# A nanobody against a Lachnospiraceae glutaredoxin domain-containing protein

An isoleucine stands out from a helix of the target, a glutaredoxin domain-containing protein from Lachnospiraceae, offering a hydrophobic surface beside an acidic loop. All structures and outcomes here are computed predictions, untested by experiment.

Target sequence: MNPAKPEVAEVFMNQELKLLTTFHCSKCKQVKKELMDAGISYVECPADEKSGIELVVKYRVMTAPALFIPESEESYRYITDFSEILKYIHENA

Starting nanobody: QVQLVESGGGLAQAGGSLRLSCAASGRISSNYVMAWFRQPPGKEREFVAAGNSITARTYYADSVKGRFTISRDNAKNTVYLQMNSLKPEDTAVYYCAAIMFEDEDDFTIRIYWGQGTQVTVSS

The predicted pose of the binder on its target:
């Protein structure tokens, strides 16, 4: 849901890490634990819900977990390699 | 491996209604999402609506909430998009998508697209 201003939600969406997840995903559970242990804020985007569906289609990412890292107000770069996701988390903890 | 066939597009006047259908055939997983996207002229493809096969939850773009309704007929493997109170800005090619999750490897997401059906709304 949008916070106090109508346009603020889209700005905040591009300021936070997003994690694409699926329902039966042990690696997703591990990435979530690593993010939490590192104190890194993120938004979970399950691929069977609106937020994940939009990421999958926009970026053509066909695997989970995938970590989306803000590049601008409207774009993300992403990491799909599990070892590289963990490396990113550890380097930014 | 999965075929999606859209139908029901065409010309409507502002304030009118159309009902799109998407018939799915082939190898369908137990956990999947059926979704509608649209591509307005000169714009990128955008999300319209989706329904989850297991949870029965539905999702809508803000621009269509209250006007469009997604529904399904499981016996026919068909999903519908009822579009009421149409506006000229609803003009687009509408695409059905099936998003399937492969439980065996936990990591694979597959997307199948229909060919699209044109919806044109005149003022």

Numbering runs sequentially along each chain and follows no antibody scheme. The isoleucine is target Ile53, surrounded by binder Val33, Phe37, Phe47 and Ile99. The binder's CDR2 faces target Asp48 and Glu49, while CDR3 pairs with the backbone of target Met62 and Ala64. Each mutant is made from, and compared with, the working design, the best one so far.

## CDR2 and the CDR3 backbone pairing

Changing binder tyrosine 59 to lysine is predicted to be deleterious. The CDR2 tyrosine lies against target Glu49 and Lys50, whereas lysine forms a salt bridge with Glu49. The charge pair apparently does not repay the lost packing, which includes that of binder Val33 on target Ile53.

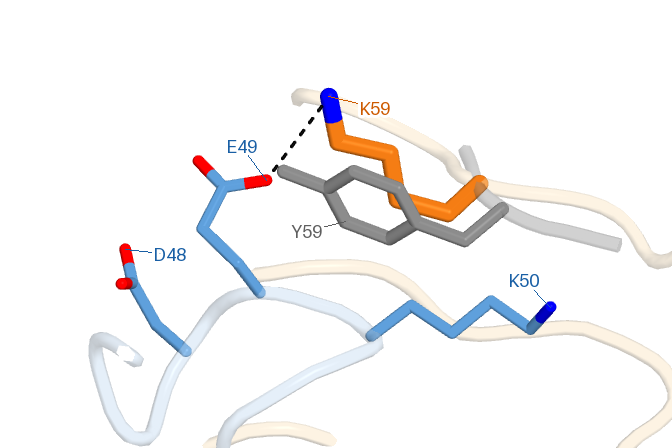
Tyrosine 59 to lysine, with the old side chain gray, the new one orange, and target Asp48, Glu49 and Lys50 blue. The close-ups each come from a single predicted structure, whose polar contacts are dashed; the description keeps to bonds found in a majority of the models.

With phenylalanine 107 to threonine in CDR3, the modelled interface improves. Both residues hydrogen bond through their backbone to target Thr63 and Ala64, but neighboring binder Asp106 gains bonds to target Thr22 and Phe23. The smaller side chain may let the loop settle closer. Thr107 joins the working design.

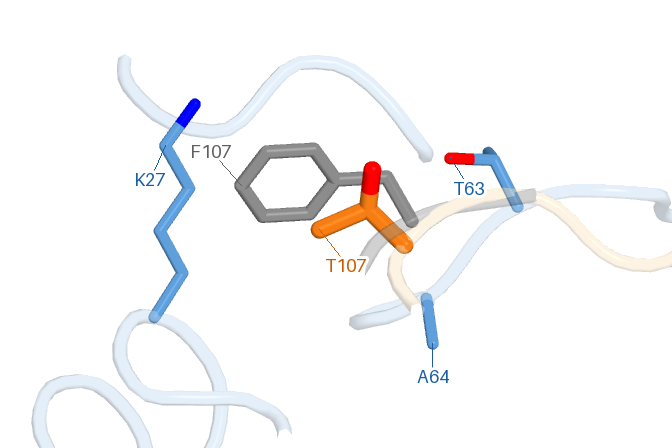
Phenylalanine 107 to threonine, near target Lys27, Thr63 and Ala64.

Aspartate 106 to serine, together with threonine 108 to asparagine, is predicted to be neutral. Serine keeps only part of the aspartate's network along target Thr22 to Cys25, and position 108 remains peripheral. New contacts, binder Asn31 with target Phe23 and binder Asp105 with target Ser26, may compensate. Neither mutation is kept.

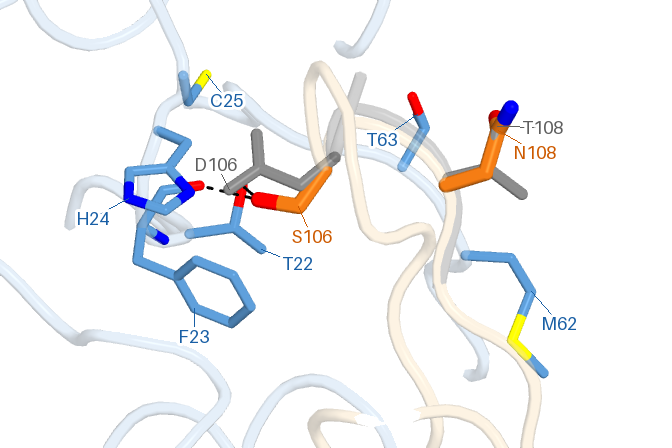
Aspartate 106 to serine and threonine 108 to asparagine, with target Thr22 to Cys25, Met62 and Thr63.

A mutant combining tyrosine 59 to serine with isoleucine 109 to phenylalanine is predicted to bind about as well as the working design, which stays unchanged. Serine still touches target Glu49 and bonds to the backbone of Lys50. In CDR3, phenylalanine preserves the backbone pairing with target Met62 but exchanges contact with Thr22 for Thr63.

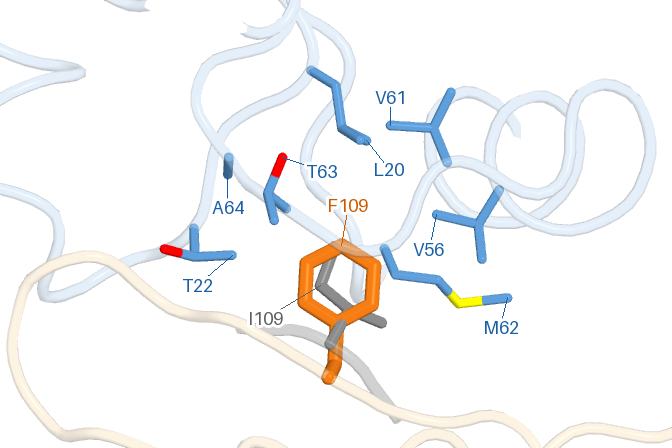
Isoleucine 109 to phenylalanine, among target Thr22, Val56, Met62 and Thr63.

## The hydrophobic center

Valine 33 to lysine plus threonine 108 to tyrosine is expected to give a much weaker binder. The CDR1 lysine bonds to the backbone of target Asp48 and the tyrosine reaches target Thr63, but binder Phe101 and Asp106 lose contacts. A charge beside target Ile53 may be costly, although the pair does not isolate that effect.

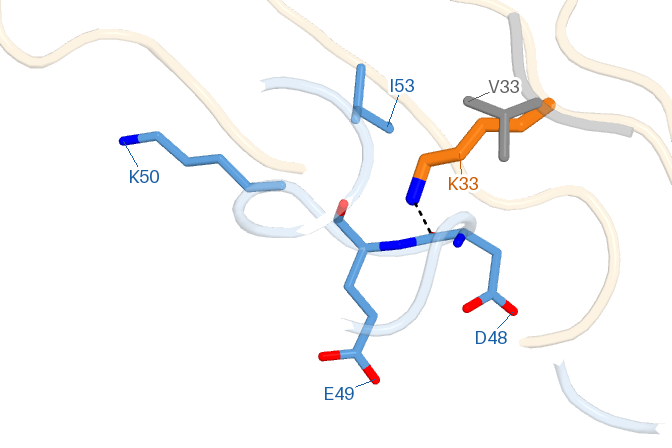
Valine 33 to lysine, beside target Asp48, Glu49, Lys50 and Ile53.

On its own, isoleucine 109 to phenylalanine is predicted to weaken binding. The ring gains target Ala47 and Thr63 but leaves Thr22, and binder Asp106 loses bonds to target Thr22 and Phe23. The extra bulk plausibly displaces the loop. This also suggests that Ser59 offsets a penalty in the earlier pair.

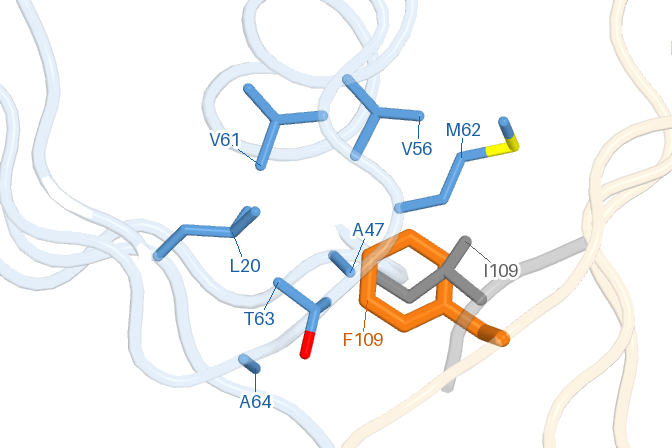
Isoleucine 109 to phenylalanine, with target Ala47, Val56, Met62 and Thr63.

When valine 33 to alanine accompanies isoleucine 109 to arginine, the modelled interface deteriorates sharply. No reliable binding arrangement emerges, so contacts cannot explain the result. Chemically, the pair trims a side chain covering target Ile53 and brings a charge toward nonpolar Val56 and Met62.

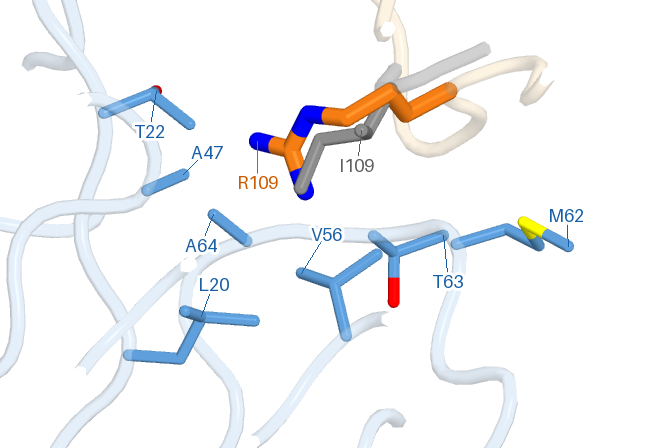
Isoleucine 109 to arginine, with target Thr22, Val56 and Met62.

The mutant with isoleucine 99 to arginine and phenylalanine 101 to histidine is predicted to bind far worse. It too cannot be placed with confidence. The original CDR3 residues cover target Ile53, Thr22, Ala47 and Asp48, and more polar replacements probably suit that patch poorly.

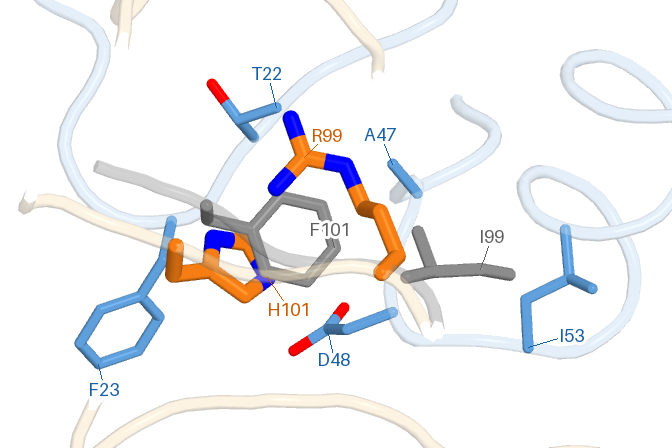
Isoleucine 99 to arginine and phenylalanine 101 to histidine, laid onto the earlier pose near target Thr22, Ala47, Asp48 and Ile53.

Arginine 57 to tyrosine with phenylalanine 101 to leucine is predicted to be strongly deleterious. Neither residue at CDR2 position 57 holds a lasting contact. Leucine retains target Asp48 but loses Thr22 and Ala47, and binder Asp106 loosens its hold. Loss of the ring is the likelier cause, though it is not isolated.

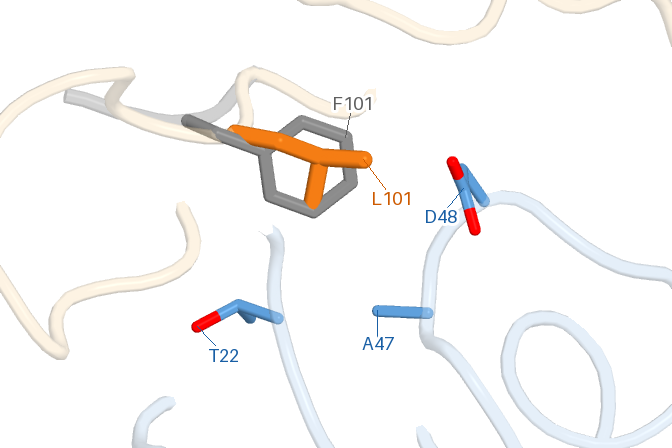
Phenylalanine 101 to leucine, facing target Thr22, Ala47 and Asp48.

## Around target Asp48

With isoleucine 54 to arginine and aspartate 105 to glutamate, the nanobody is predicted to bind more tightly. Neither original residue engages the target steadily. The CDR2 arginine now lies against target Phe23 and forms a salt bridge with Asp48, while the glutamate only grazes target Ser26. Binder Thr107 gains hydrogen bonds as binder Asp106 releases target Thr22. Arginine's long chain and charged tip seem suited to this aromatic and acidic corner, but the gain belongs to the pair, and both are carried forward.

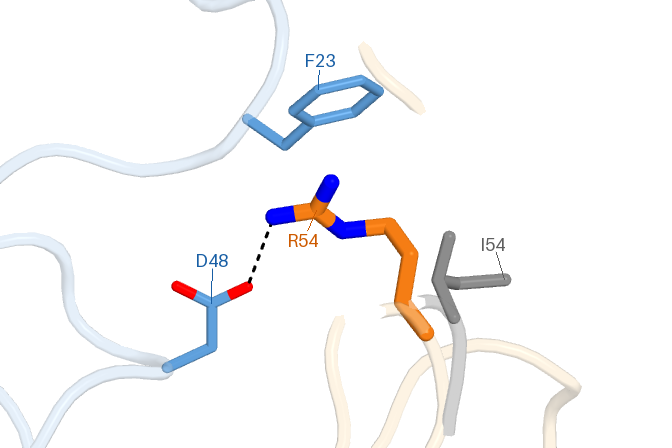
Isoleucine 54 to arginine, with target Phe23 and Asp48.

Combining tyrosine 59 to glutamine with isoleucine 99 to arginine is expected to make a weaker binder. Glutamine keeps the contacts with target Glu49 and Lys50 and adds a bond to the latter's backbone. Arginine, however, leaves target Ile53 for Ala47, and binder Val33 and Phe47 also lose Ile53, suggesting that the hydrophobic cluster opens up.

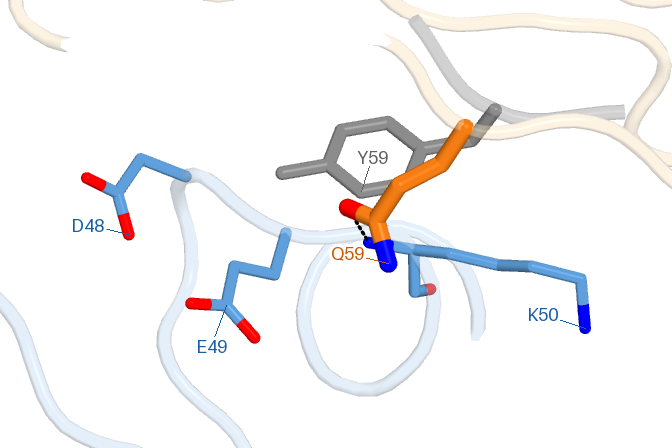
Tyrosine 59 to glutamine, beside target Asp48, Glu49 and Lys50.

Predicted binding is far worse for isoleucine 99 to arginine paired with isoleucine 109 to serine. There is no dependable pose to inspect, but removing hydrophobic cover from both target Ile53 and the Val56 and Met62 patch is a plausible cause.

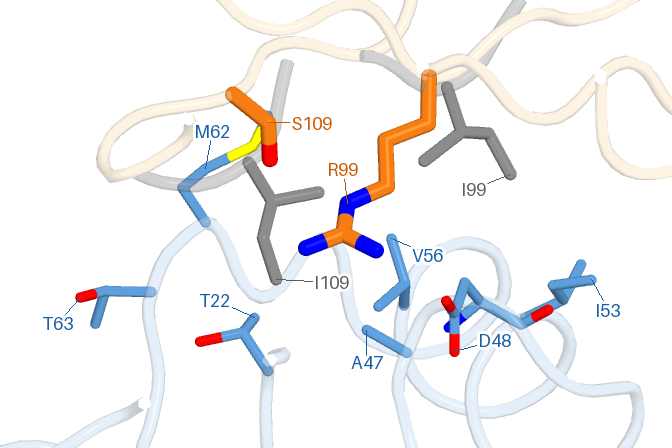
Isoleucine 99 to arginine and isoleucine 109 to serine, laid onto the earlier pose near target Ile53, Val56 and Met62.

Phenylalanine 101 to methionine is predicted to be deleterious. Methionine keeps target Ala47 and Asp48 and adds Thr22, so its own contacts do not explain the decline. The cost may be indirect, since binder Thr107 loses its side-chain bonds to target Thr63 and Ala64 and its contact with Cys25.

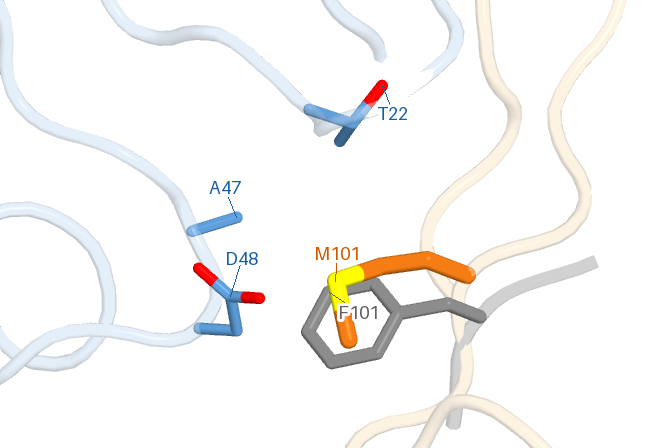
Phenylalanine 101 to methionine, against target Thr22, Ala47 and Asp48.

## The rim of the interface

Asparagine 52 to serine, made with isoleucine 111 to valine, improves the modelled interface. Both new residues actually touch less: the CDR2 serine keeps just a side-chain hydrogen bond to target Asp48, and the CDR3 valine leaves target Val57 and only brushes Val56. Meanwhile, binder Asn31 and Phe101 reach target Phe23, perhaps because smaller side chains let the nanobody shift. Both mutations enter the working design.

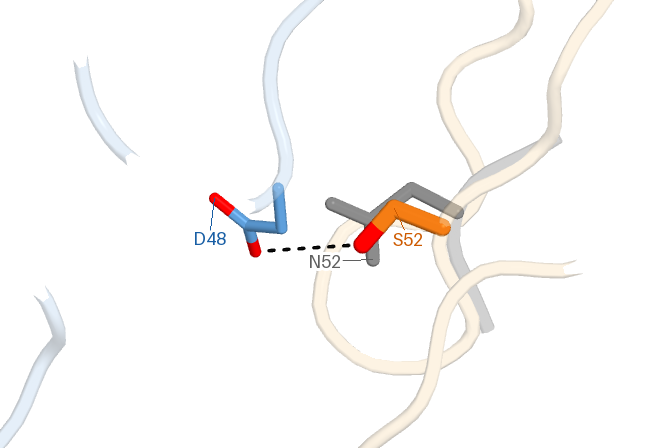
Asparagine 52 to serine, next to target Asp48.

The tyrosine 59 to leucine mutant is predicted to bind more weakly. Leucine touches target Glu49 but not Lys50, and binder Ser52 loses its bond to target Asp48. A salt bridge from binder Arg57 to target Glu49 apparently cannot compensate.

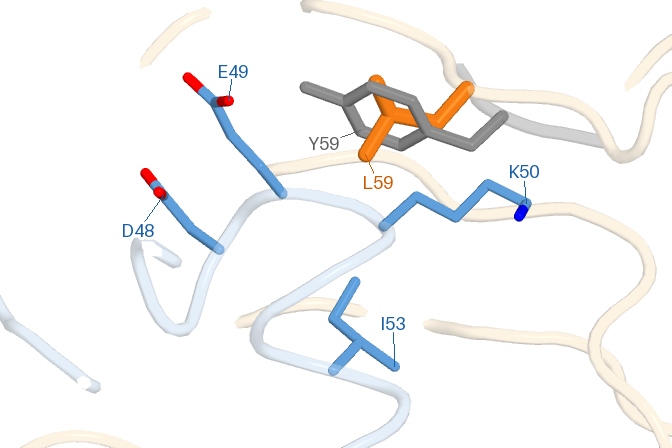
Tyrosine 59 to leucine, with target Asp48, Glu49, Lys50 and Ile53.

Asparagine 31 to aspartate with glutamate 104 to glycine leaves predicted binding about the same. The CDR1 aspartate gives up target Phe23, while the CDR3 residues flanking the glycine gain target His24 and Ser26. Losses at binder Phe101 and Thr107 may cancel those gains, and the pair is not retained.

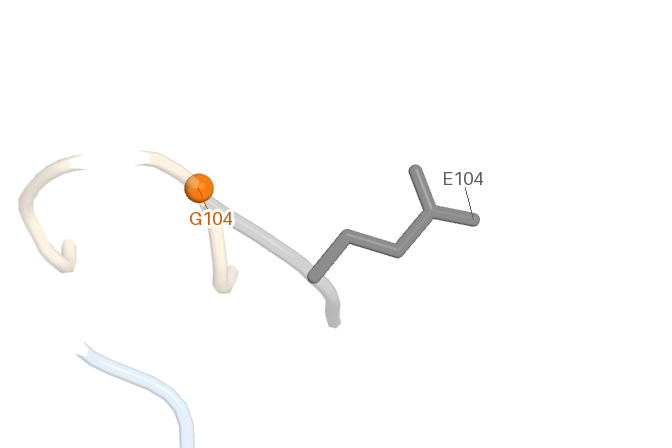
Glutamate 104 to glycine, with the old binder laid onto the new pose and no target residue near enough to draw.

With tyrosine 59 to glycine and phenylalanine 101 to methionine, the modelled interface deteriorates. Glycine abandons target Glu49 and Lys50, and both the methionine and binder Asn31 lack contact with target Phe23. Either mutation could contribute.

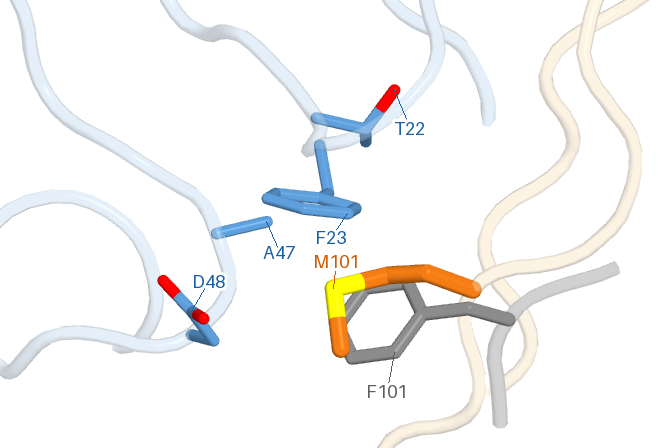
Phenylalanine 101 to methionine, among target Thr22, Phe23, Ala47 and Asp48.

## The whole interface

The best design carries Ser52, Arg54, Glu105, Thr107 and Val111. It has a confidently modelled interface and is predicted to bind far better than the starting nanobody.

Final sequence: QVQLVESGGGLAQAGGSLRLSCAASGRISSNYVMAWFRQPPGKEREFVAAGSSRTARTYYADSVKGRFTISRDNAKNTVYLQMNSLKPEDTAVYYCAAIMFEDEEDTTIRVYWGQGTQVTVSS

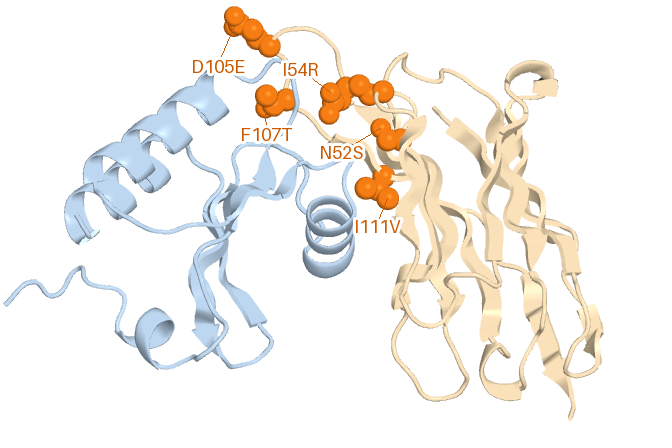
The final complex, with the target pale blue, the binder pale orange and the side chains that differ from the start as orange spheres.

The predictions favor a hydrophobic center. Binder Val33 and Ile99, with the unvaried framework residues Phe37, Phe47 and Trp113, cover the target helix bearing Ile53 and Val57. Binder position 109 does best with isoleucine against target Val56 and Met62, and position 101 with phenylalanine beside target Ala47 and Phe23.

Around that center, they favor a small polar threonine at binder position 107, where CDR3 pairs with the target backbone. Target Asp48 is best met by binder Arg54 and Ser52, though each arrives with a partner mutation. Binder position 59 appears to need contact with both target Glu49 and Lys50, which tyrosine supplies and serine may also provide.

The changes to avoid, by these predictions, are lysine or leucine at binder position 59, extra bulk at 109 and replacement of Phe101. Positive charges at 33, 99 or 109 also look unfavorable, although they appear only in paired mutants. A new salt bridge or hydrogen bond seems most useful when the packing around target Ile53 stays intact.